The target was a rhodanese domain-containing protein from Pseudomonadota, and the sequence used may cover only one domain of it. The site comprised a helix near the N-terminus, together with neighboring loops and strands.

Target sequence: MNDTIEISASSAIELVKLDLACLIDIRQPFELEAEGTIANAISLPLFQLKKSLGHALNEEEQELLDADLPDPHDVQHFLQLINGLHYTKERILICVCNSGRRSLPATQLFRELGYQRVFSLRGGYRALT

Starting binder, a 119-residue nanobody: QVQLQESGGGLVQAGGSLRLSCAASERLDSNWLMGWYRQAPGKEREFVATIWYDGQANFADSVKGRFTISRDNAKNTVYLQMNSLKPEDTAVYYCAAINITQELLSAYWGQGTQVTVSS

Structure prediction before any mutation:
Amino acid sequence: MNDTIEISASSAIELVKLDLACLIDIRQPFELEAEGTIANAISLPLFQLKKSLGHALNEEEQELLDADLPDPHDVQHFLQLINGLHYTKERILICVCNSGRRSLPATQLFRELGYQRVFSLRGGYRALT
Amino acid sequence: QVQLQESGGGLVQAGGSLRLSCAASERLDSNWLMGWYRQAPGKEREFVATIWYDGQANFADSVKGRFTISRDNAKNTVYLQMNSLKPEDTAVYYCAAINITQELLSAYWGQGTQVTVSS
Repeated sequence: MNDTIEISASSAIELVKLDLACLIDIRQPFELEAEGTIANAISLPLFQLKKSLGHALNEEEQELLDADLPDPHDVQHFLQLINGLHYTKERILICVCNSGRRSLPATQLFRELGYQRVFSLRGGYRALT
Repeated sequence: QVQLQESGGGLVQAGGSLRLSCAASERLDSNWLMGWYRQAPGKEREFVATIWYDGQANFADSVKGRFTISRDNAKNTVYLQMNSLKPEDTAVYYCAAINITQELLSAYWGQGTQVTVSS
């Protein structure tokens, strides 16, 4: 992956402090319970998003999705957040997972949805801590 | 180093309008985001508006619908049109120019221009 879609933790922190960027936490809910949340980040679990958009999930992705208990509020909250993201197309979005691996394809997905200023956090959640 | 010079501040009655300008000392390419922040006495500096090189803009909720922002890339100048001003808009307004790269963010600030809205 080339450096044009990744962003360092120091740059991401400064952009958030300047109110120029929104962190998009793409981790699954069970990961948030196990690892902790990110203050002020928008939660948009990647595999729920992919499924909602009609994208196929591979076996590993489906197993991670199945690890969460179903929650009707998560689906409705997700749809409301998607509507809010249309308002933020002019803002910088920074996708975050635990290690930075999943946030790369998440960044690509958002770019396909029309968000042009989307980056993947290099090193993931651990780079913030 | 980029230097920024604001102008256009002043005293205005509530409901009035002002137009702020900010000129950069050197050419800014498409990697530079320009915008405005403000700080009222005793409060933290807050985001007002930004504009990308291609004209896409973002606004704080408190100013949406009242403020507009524009950018003249040939003059390296950003403008903030402030309409329907309220006493709550009283603050020092700071121009910002932000060079965003993946490894390094560089932010430059003007000296500030006072906007005072009387009731």

Residues are numbered sequentially along each chain, without an antibody numbering scheme. All structures and outcomes reported here were computed, and no affinity was measured.

The site offered hydrophobic side chains at target Leu15, Leu18, Leu20 and Ile92, hydroxyls at Ser8, Ser10 and Ser11, and charged groups including Glu90, Arg117 and Arg122. In the starting model, the binder's CDR2 faced target Ile92 and Arg117, its CDR3 ran along the N-terminal loop and helix, and its framework covered target Leu18. Each trial edited the best design so far, called the working design.

## Trial 1: Leu104Glu

Leu104Glu in the binder produced tighter predicted binding than the starting design. Both the old and the new CDR3 side chain only grazed target Ser11, while the adjacent binder Glu103 gained packing against target Arg122. Glutamate may have suited these polar surroundings better than leucine, but its direct contacts did not explain the gain. The edit was carried forward.

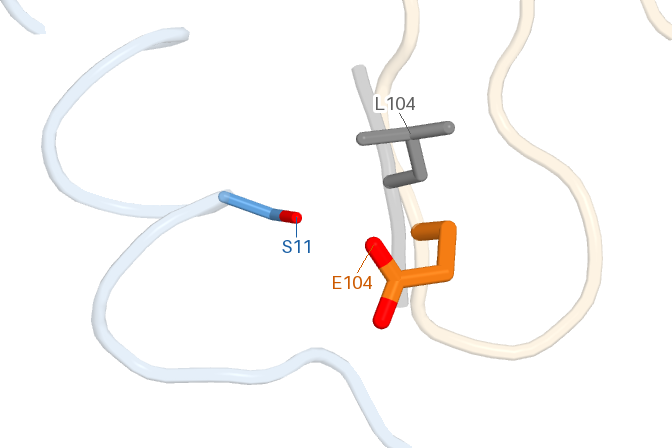
Leu104Glu beside target Ser11, with the old side chain in gray, the new one in orange and the target in blue. Each close-up shows one of several predicted models, with close polar atoms joined by dashes; the text follows the consensus of the predictions, so the two can differ.

## Trial 2: Trp52Phe

Under Trp52Phe, computed affinity for the target went down. Tryptophan at this CDR2 position lay against target Ile92 and Arg117, and phenylalanine kept the same partners. The smaller ring probably covered them less fully, and new packing elsewhere, including binder Thr50 on target Leu20, did not compensate. The working design kept Trp52.

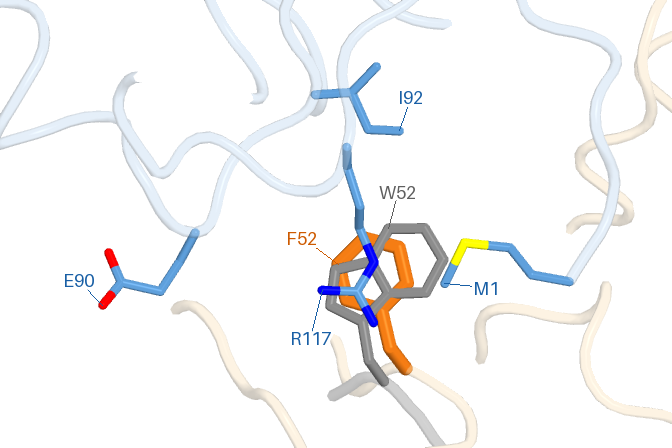
Trp52Phe with target Met1, Glu90, Ile92 and Arg117.

## Trial 3: Asp54Gly

The binder bearing Asp54Gly was predicted to engage the target less tightly than the working design. The CDR2 aspartate had formed a salt bridge with target Arg117, whereas glycine made no lasting contact. Binder Leu105 also lost its contacts with target Ser11. Loss of the charge pair was the likeliest cause, and the edit was dropped.

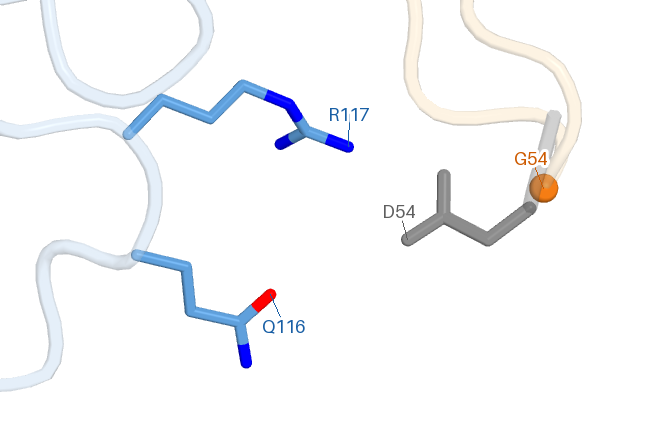
Asp54Gly near target Gln116 and Arg117.

## Trial 4: Leu33Ile

Leu33Ile gave modelled binding about equivalent to that of the working design. The CDR1 leucine had rested on target Leu20, while isoleucine, which branches closer to the backbone, only brushed target Leu20 and Ile92. Binder Thr50 and Ile98 gained packing on that leucine as binder Phe47 lost it, suggesting that coverage was simply redistributed. The edit was not retained.

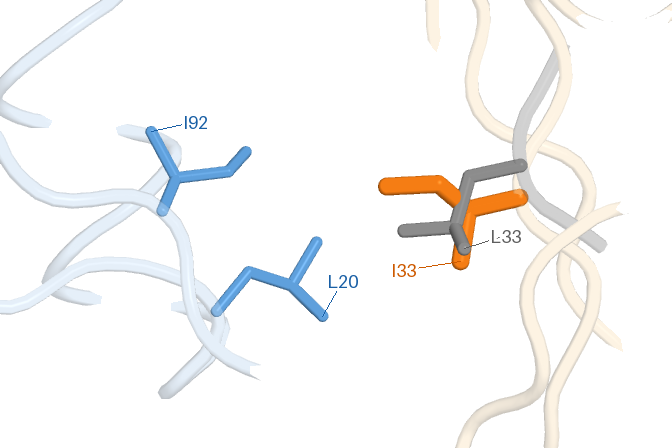
Leu33Ile beside target Leu20 and Ile92.

## Trial 5: Asp54Ser

With Asp54Ser, predicted affinity fell sharply. The variant could not be placed reliably on the target, so its contacts were unknown. A short, neutral serine cannot reproduce the aspartate's salt bridge to target Arg117, which plausibly contributed but did not explain why the loss exceeded that with glycine. The binder kept Asp54.

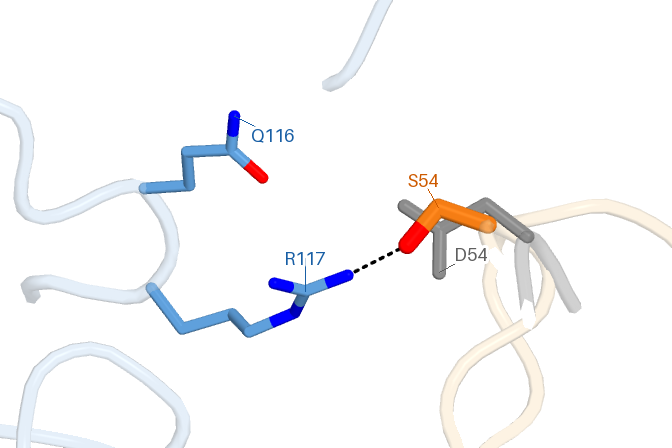
Asp54Ser with target Gln116 and Arg117.

## Trial 6: Ser30Tyr and Asp54Asn

Carrying both Ser30Tyr and Asp54Asn, the binder was expected to hold the target far less tightly than the working design. Its Ser30, in CDR1, had made no stable contact, while its Asp54 had paired with target Arg117. No dependable bound structure emerged. Asparagine preserves the size of aspartate without its charge, so the result fitted a need for the salt bridge, although the bulky tyrosine could also have been responsible. Neither edit was kept.

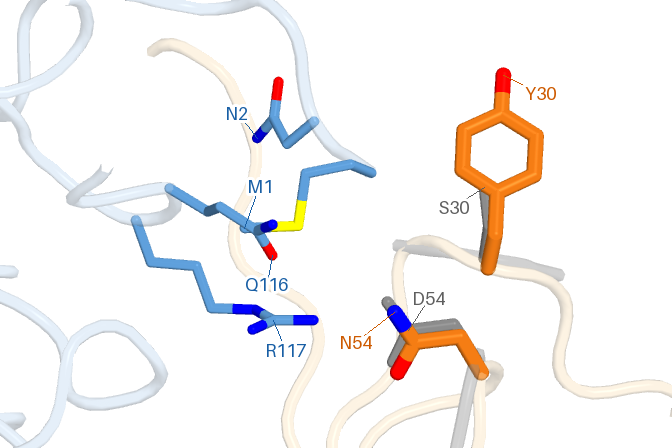
Ser30Tyr and Asp54Asn with target Met1, Asn2, Gln116 and Arg117.

## Trial 7: Gln56Trp

Compared with the working design, Gln56Trp produced looser predicted binding. The CDR2 glutamine had hydrogen-bonded to target Gln116 and Arg117. Tryptophan instead leaned on target Glu90, as did binder Asn58. That packing apparently did not repay the loss of the polar contacts, and the edit was discarded.

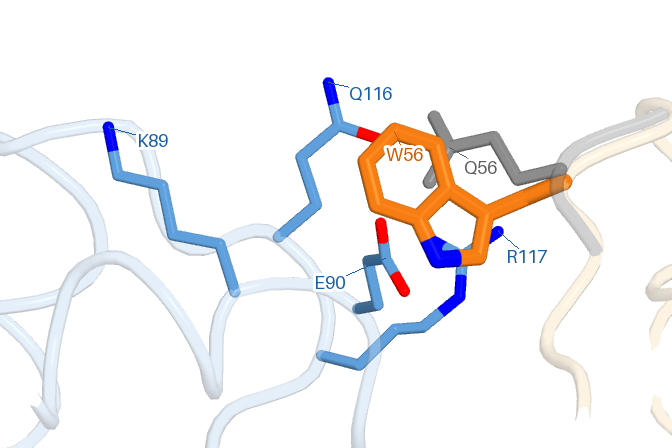
Gln56Trp among target Lys89, Glu90, Gln116 and Arg117.

## Trial 8: Ser30Leu and Glu103Arg

Under Ser30Leu and Glu103Arg together, computed affinity dropped steeply. Binder Ser30 had no consistent partner, but Glu103 in CDR3 had formed a salt bridge with target Arg122 and hydrogen-bonded through its backbone to target Ser8 and Ser11. The variant's placement was too uncertain to assign contacts. Repulsion between the new arginine and target Arg122 was a reasonable explanation, though neither edit was tested alone. Both were set aside.

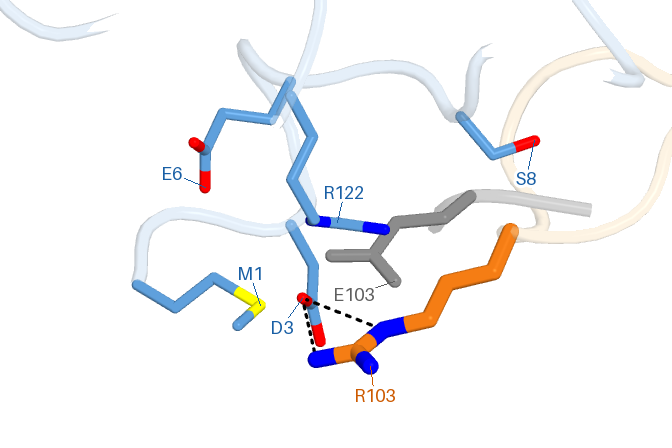
Glu103Arg with target residues including Glu6, Ser8 and Arg122.

## Trial 9: Ile98Glu

The Ile98Glu binder was predicted to engage the target much less tightly than the working design. The CDR3 isoleucine had made only light contact with target Leu18 and Leu20, and the variant yielded no trustworthy complex. A carboxylate beside these leucines would probably lose water without gaining a polar partner, a penalty possible even where the original contact was slight. The binder retained Ile98.

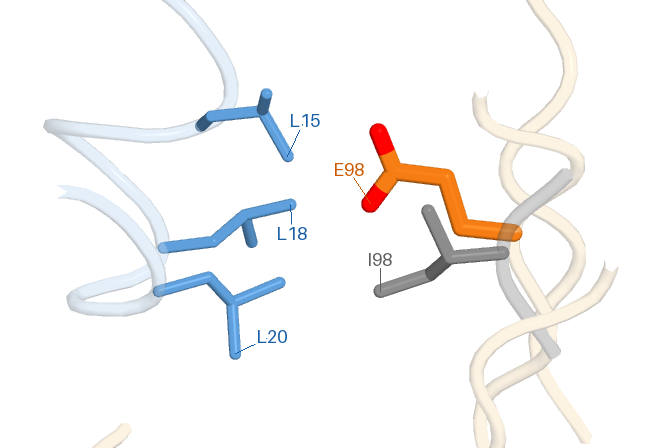
Ile98Glu laid onto the earlier design's pose, with target Leu15, Leu18 and Leu20.

## Trial 10: Asp54Gln

Asp54Gln resulted in looser modelled binding than the working design. Glutamine still reached target Arg117, but a neutral hydrogen bond replaced the salt bridge. New hydrogen bonds from the CDR3 backbone to target Ser8 and Ser11 did not offset the change. Together with the earlier substitutions, this suggested that the negative charge itself mattered, and the aspartate stayed.

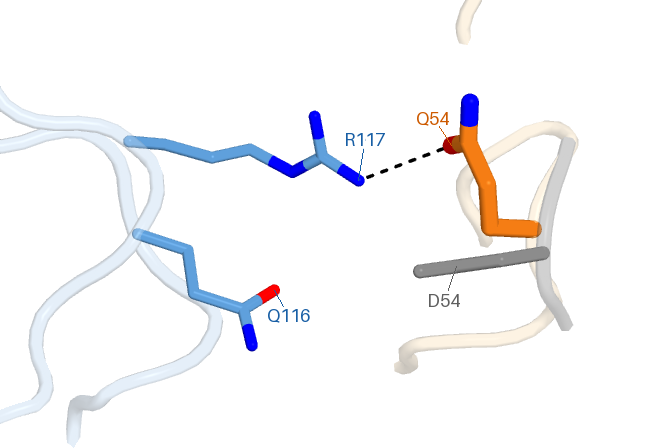
Asp54Gln beside target Gln116 and Arg117.

## Trial 11: Gln56Asp

Under Gln56Asp, predicted affinity for the target went up. The glutamine's hydrogen bonds to target Gln116 and Arg117 gave way to a salt bridge with Arg117, the partner of binder Asp54. Added negative charge around this arginine probably helped, though binder Glu103 also gained packing on target Glu6 and Ile7 and a backbone hydrogen bond with Ser8. The edit joined Leu104Glu in the working design.

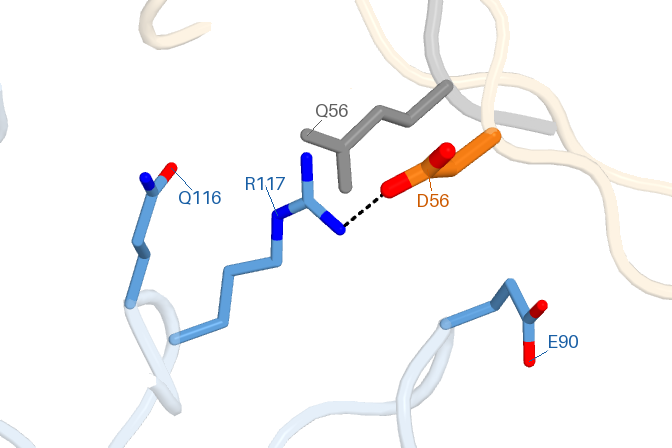
Gln56Asp with target Glu90, Gln116 and Arg117.

## Trial 12: Trp52Lys

The binder bearing Trp52Lys was computed to engage the target far less tightly than the working design. In that design, the tryptophan packed against target Ile92 and Arg117 and hydrogen-bonded to the backbone of target Glu90. The variant had no well-defined bound position. Lysine lacks the broad ring and would bring a positive charge near the arginine, and either change could have been costly. The edit was rejected.

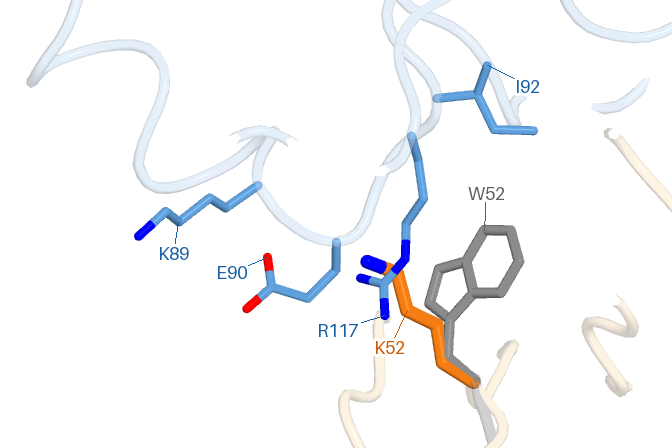
Trp52Lys superimposed on the earlier design's pose, with target Lys89, Glu90, Ile92 and Arg117.

## Trial 13: Asn31Thr

Asn31Thr produced predicted binding roughly equal to that of the working design. The CDR1 asparagine had touched target Asn2 and hydrogen-bonded to its backbone, whereas threonine made no persistent contact. These interactions evidently contributed little, perhaps because chain ends tend to be mobile. The working design was unchanged.

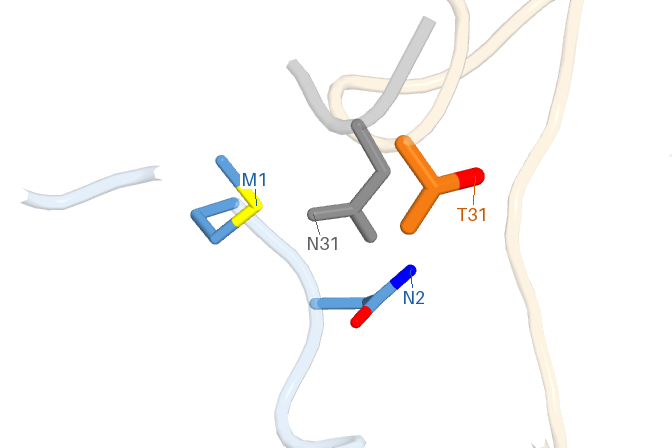
Asn31Thr near target Met1 and Asn2.

## Trial 14: Trp52Leu

With Trp52Leu, expected affinity went down by a large margin. The complex could not be modelled with confidence. Leucine is hydrophobic, but it has neither the flat face that tryptophan laid against target Ile92 and Arg117 nor a side-chain donor for the backbone of target Glu90. The milder loss with phenylalanine suggested that an aromatic ring mattered here, and the binder again kept Trp52.

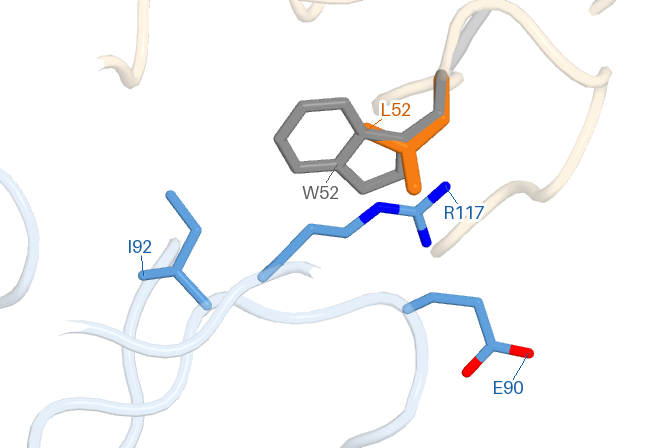
Trp52Leu laid onto the earlier design's pose, with target Glu90, Ile92 and Arg117.

## Trial 15: Glu104Met

The Glu104Met binder was predicted to hold the target less tightly than the working design. By this stage, the modelled glutamate hydrogen-bonded to target Ser8 and Ser11. Methionine merely skimmed Ser11, and binder Ile100 lost its packing on target Phe119. As in the comparison with leucine, a hydrogen-bond acceptor seemed to suit these serines better than a nonpolar chain. The glutamate was retained.

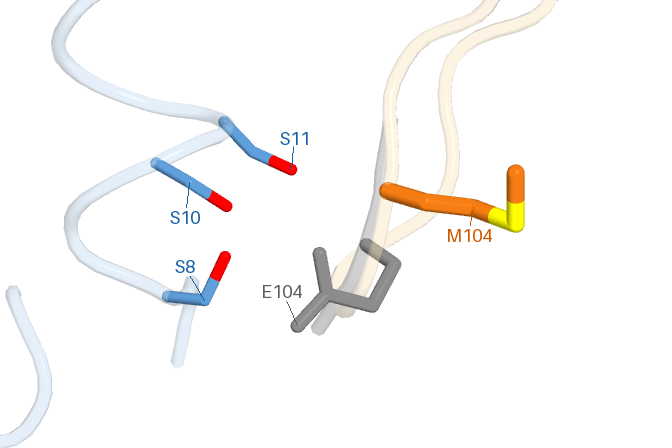
Glu104Met beside target Ser8, Ser10 and Ser11.

## Trial 16: Asp56Tyr and Leu105Asp

Asp56Tyr and Leu105Asp together produced tighter predicted binding than the working design. In CDR2, tyrosine packed against target Arg117 in place of the aspartate's salt bridge, and aromatic rings often pair well with arginine. In CDR3, the leucine had contacted target Ser11, Glu14 and Leu15, whereas the new aspartate hydrogen-bonded through its backbone to target Ser10.

The binder also shifted on the target. Its Asn31 gained a hydrogen bond to target Thr4, its Thr50 met target Leu20, and its Trp52 reached target Phe119. Meanwhile, binder Leu33 lost its packing on target Leu20, binder Trp52 lost its bond to target Glu90, and binder Glu103 no longer lay close to the like charge of target Glu6. The gain could not be assigned to either edit alone, and both were carried forward.

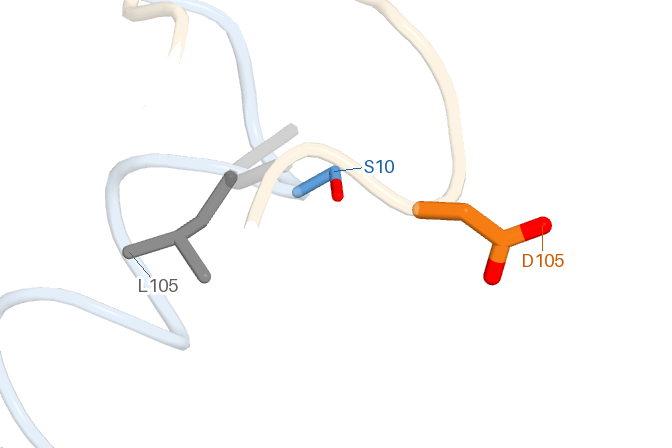
Leu105Asp near target Ser10, with the old binder laid onto the new pose.

## The best design and the target's preferences

The best design carried Gln56Tyr, Leu104Glu and Leu105Asp relative to the start. Its predicted binding was far better than that of the starting binder, and its interface was modelled with moderate confidence.

Final binder sequence: QVQLQESGGGLVQAGGSLRLSCAASERLDSNWLMGWYRQAPGKEREFVATIWYDGYANFADSVKGRFTISRDNAKNTVYLQMNSLKPEDTAVYYCAAINITQEEDSAYWGQGTQVTVSS

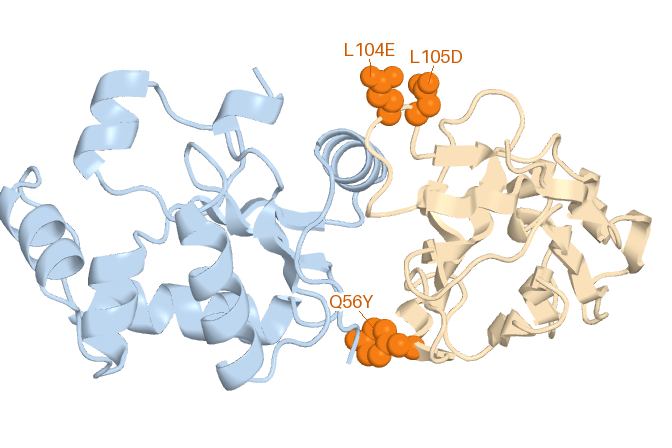
The whole final complex, with the target in pale blue, the binder in pale orange and the side chains that differ from the start as orange spheres.

The predictions most clearly favored a CDR2 arranged around target Arg117. They preferred tryptophan at binder position 52, which finally covered target Ile92, Arg117 and Phe119, and aspartate at position 54 for the salt bridge. At binder position 56, they favored side chains that stayed on the arginine: aspartate, or tyrosine when accompanied by Leu105Asp.

In CDR3, the predictions favored glutamate over leucine or methionine at position 104, near the target serines. They were also consistent with keeping binder Glu103 opposite target Arg122, although that evidence came from a paired edit. Beside the target leucines, they preferred isoleucine to glutamate at binder position 98. Framework Tyr37, Phe47 and Trp109 covered target Leu18 and Leu20 but were never varied, while the modest changes at binder positions 31 and 33 made little difference.

The changes to avoid, by these predictions, were a smaller or nonaromatic side chain at binder position 52, a neutral one at 54, tryptophan at 56, an acid at 98, a nonpolar chain at 104 and, probably, a positive charge at 103.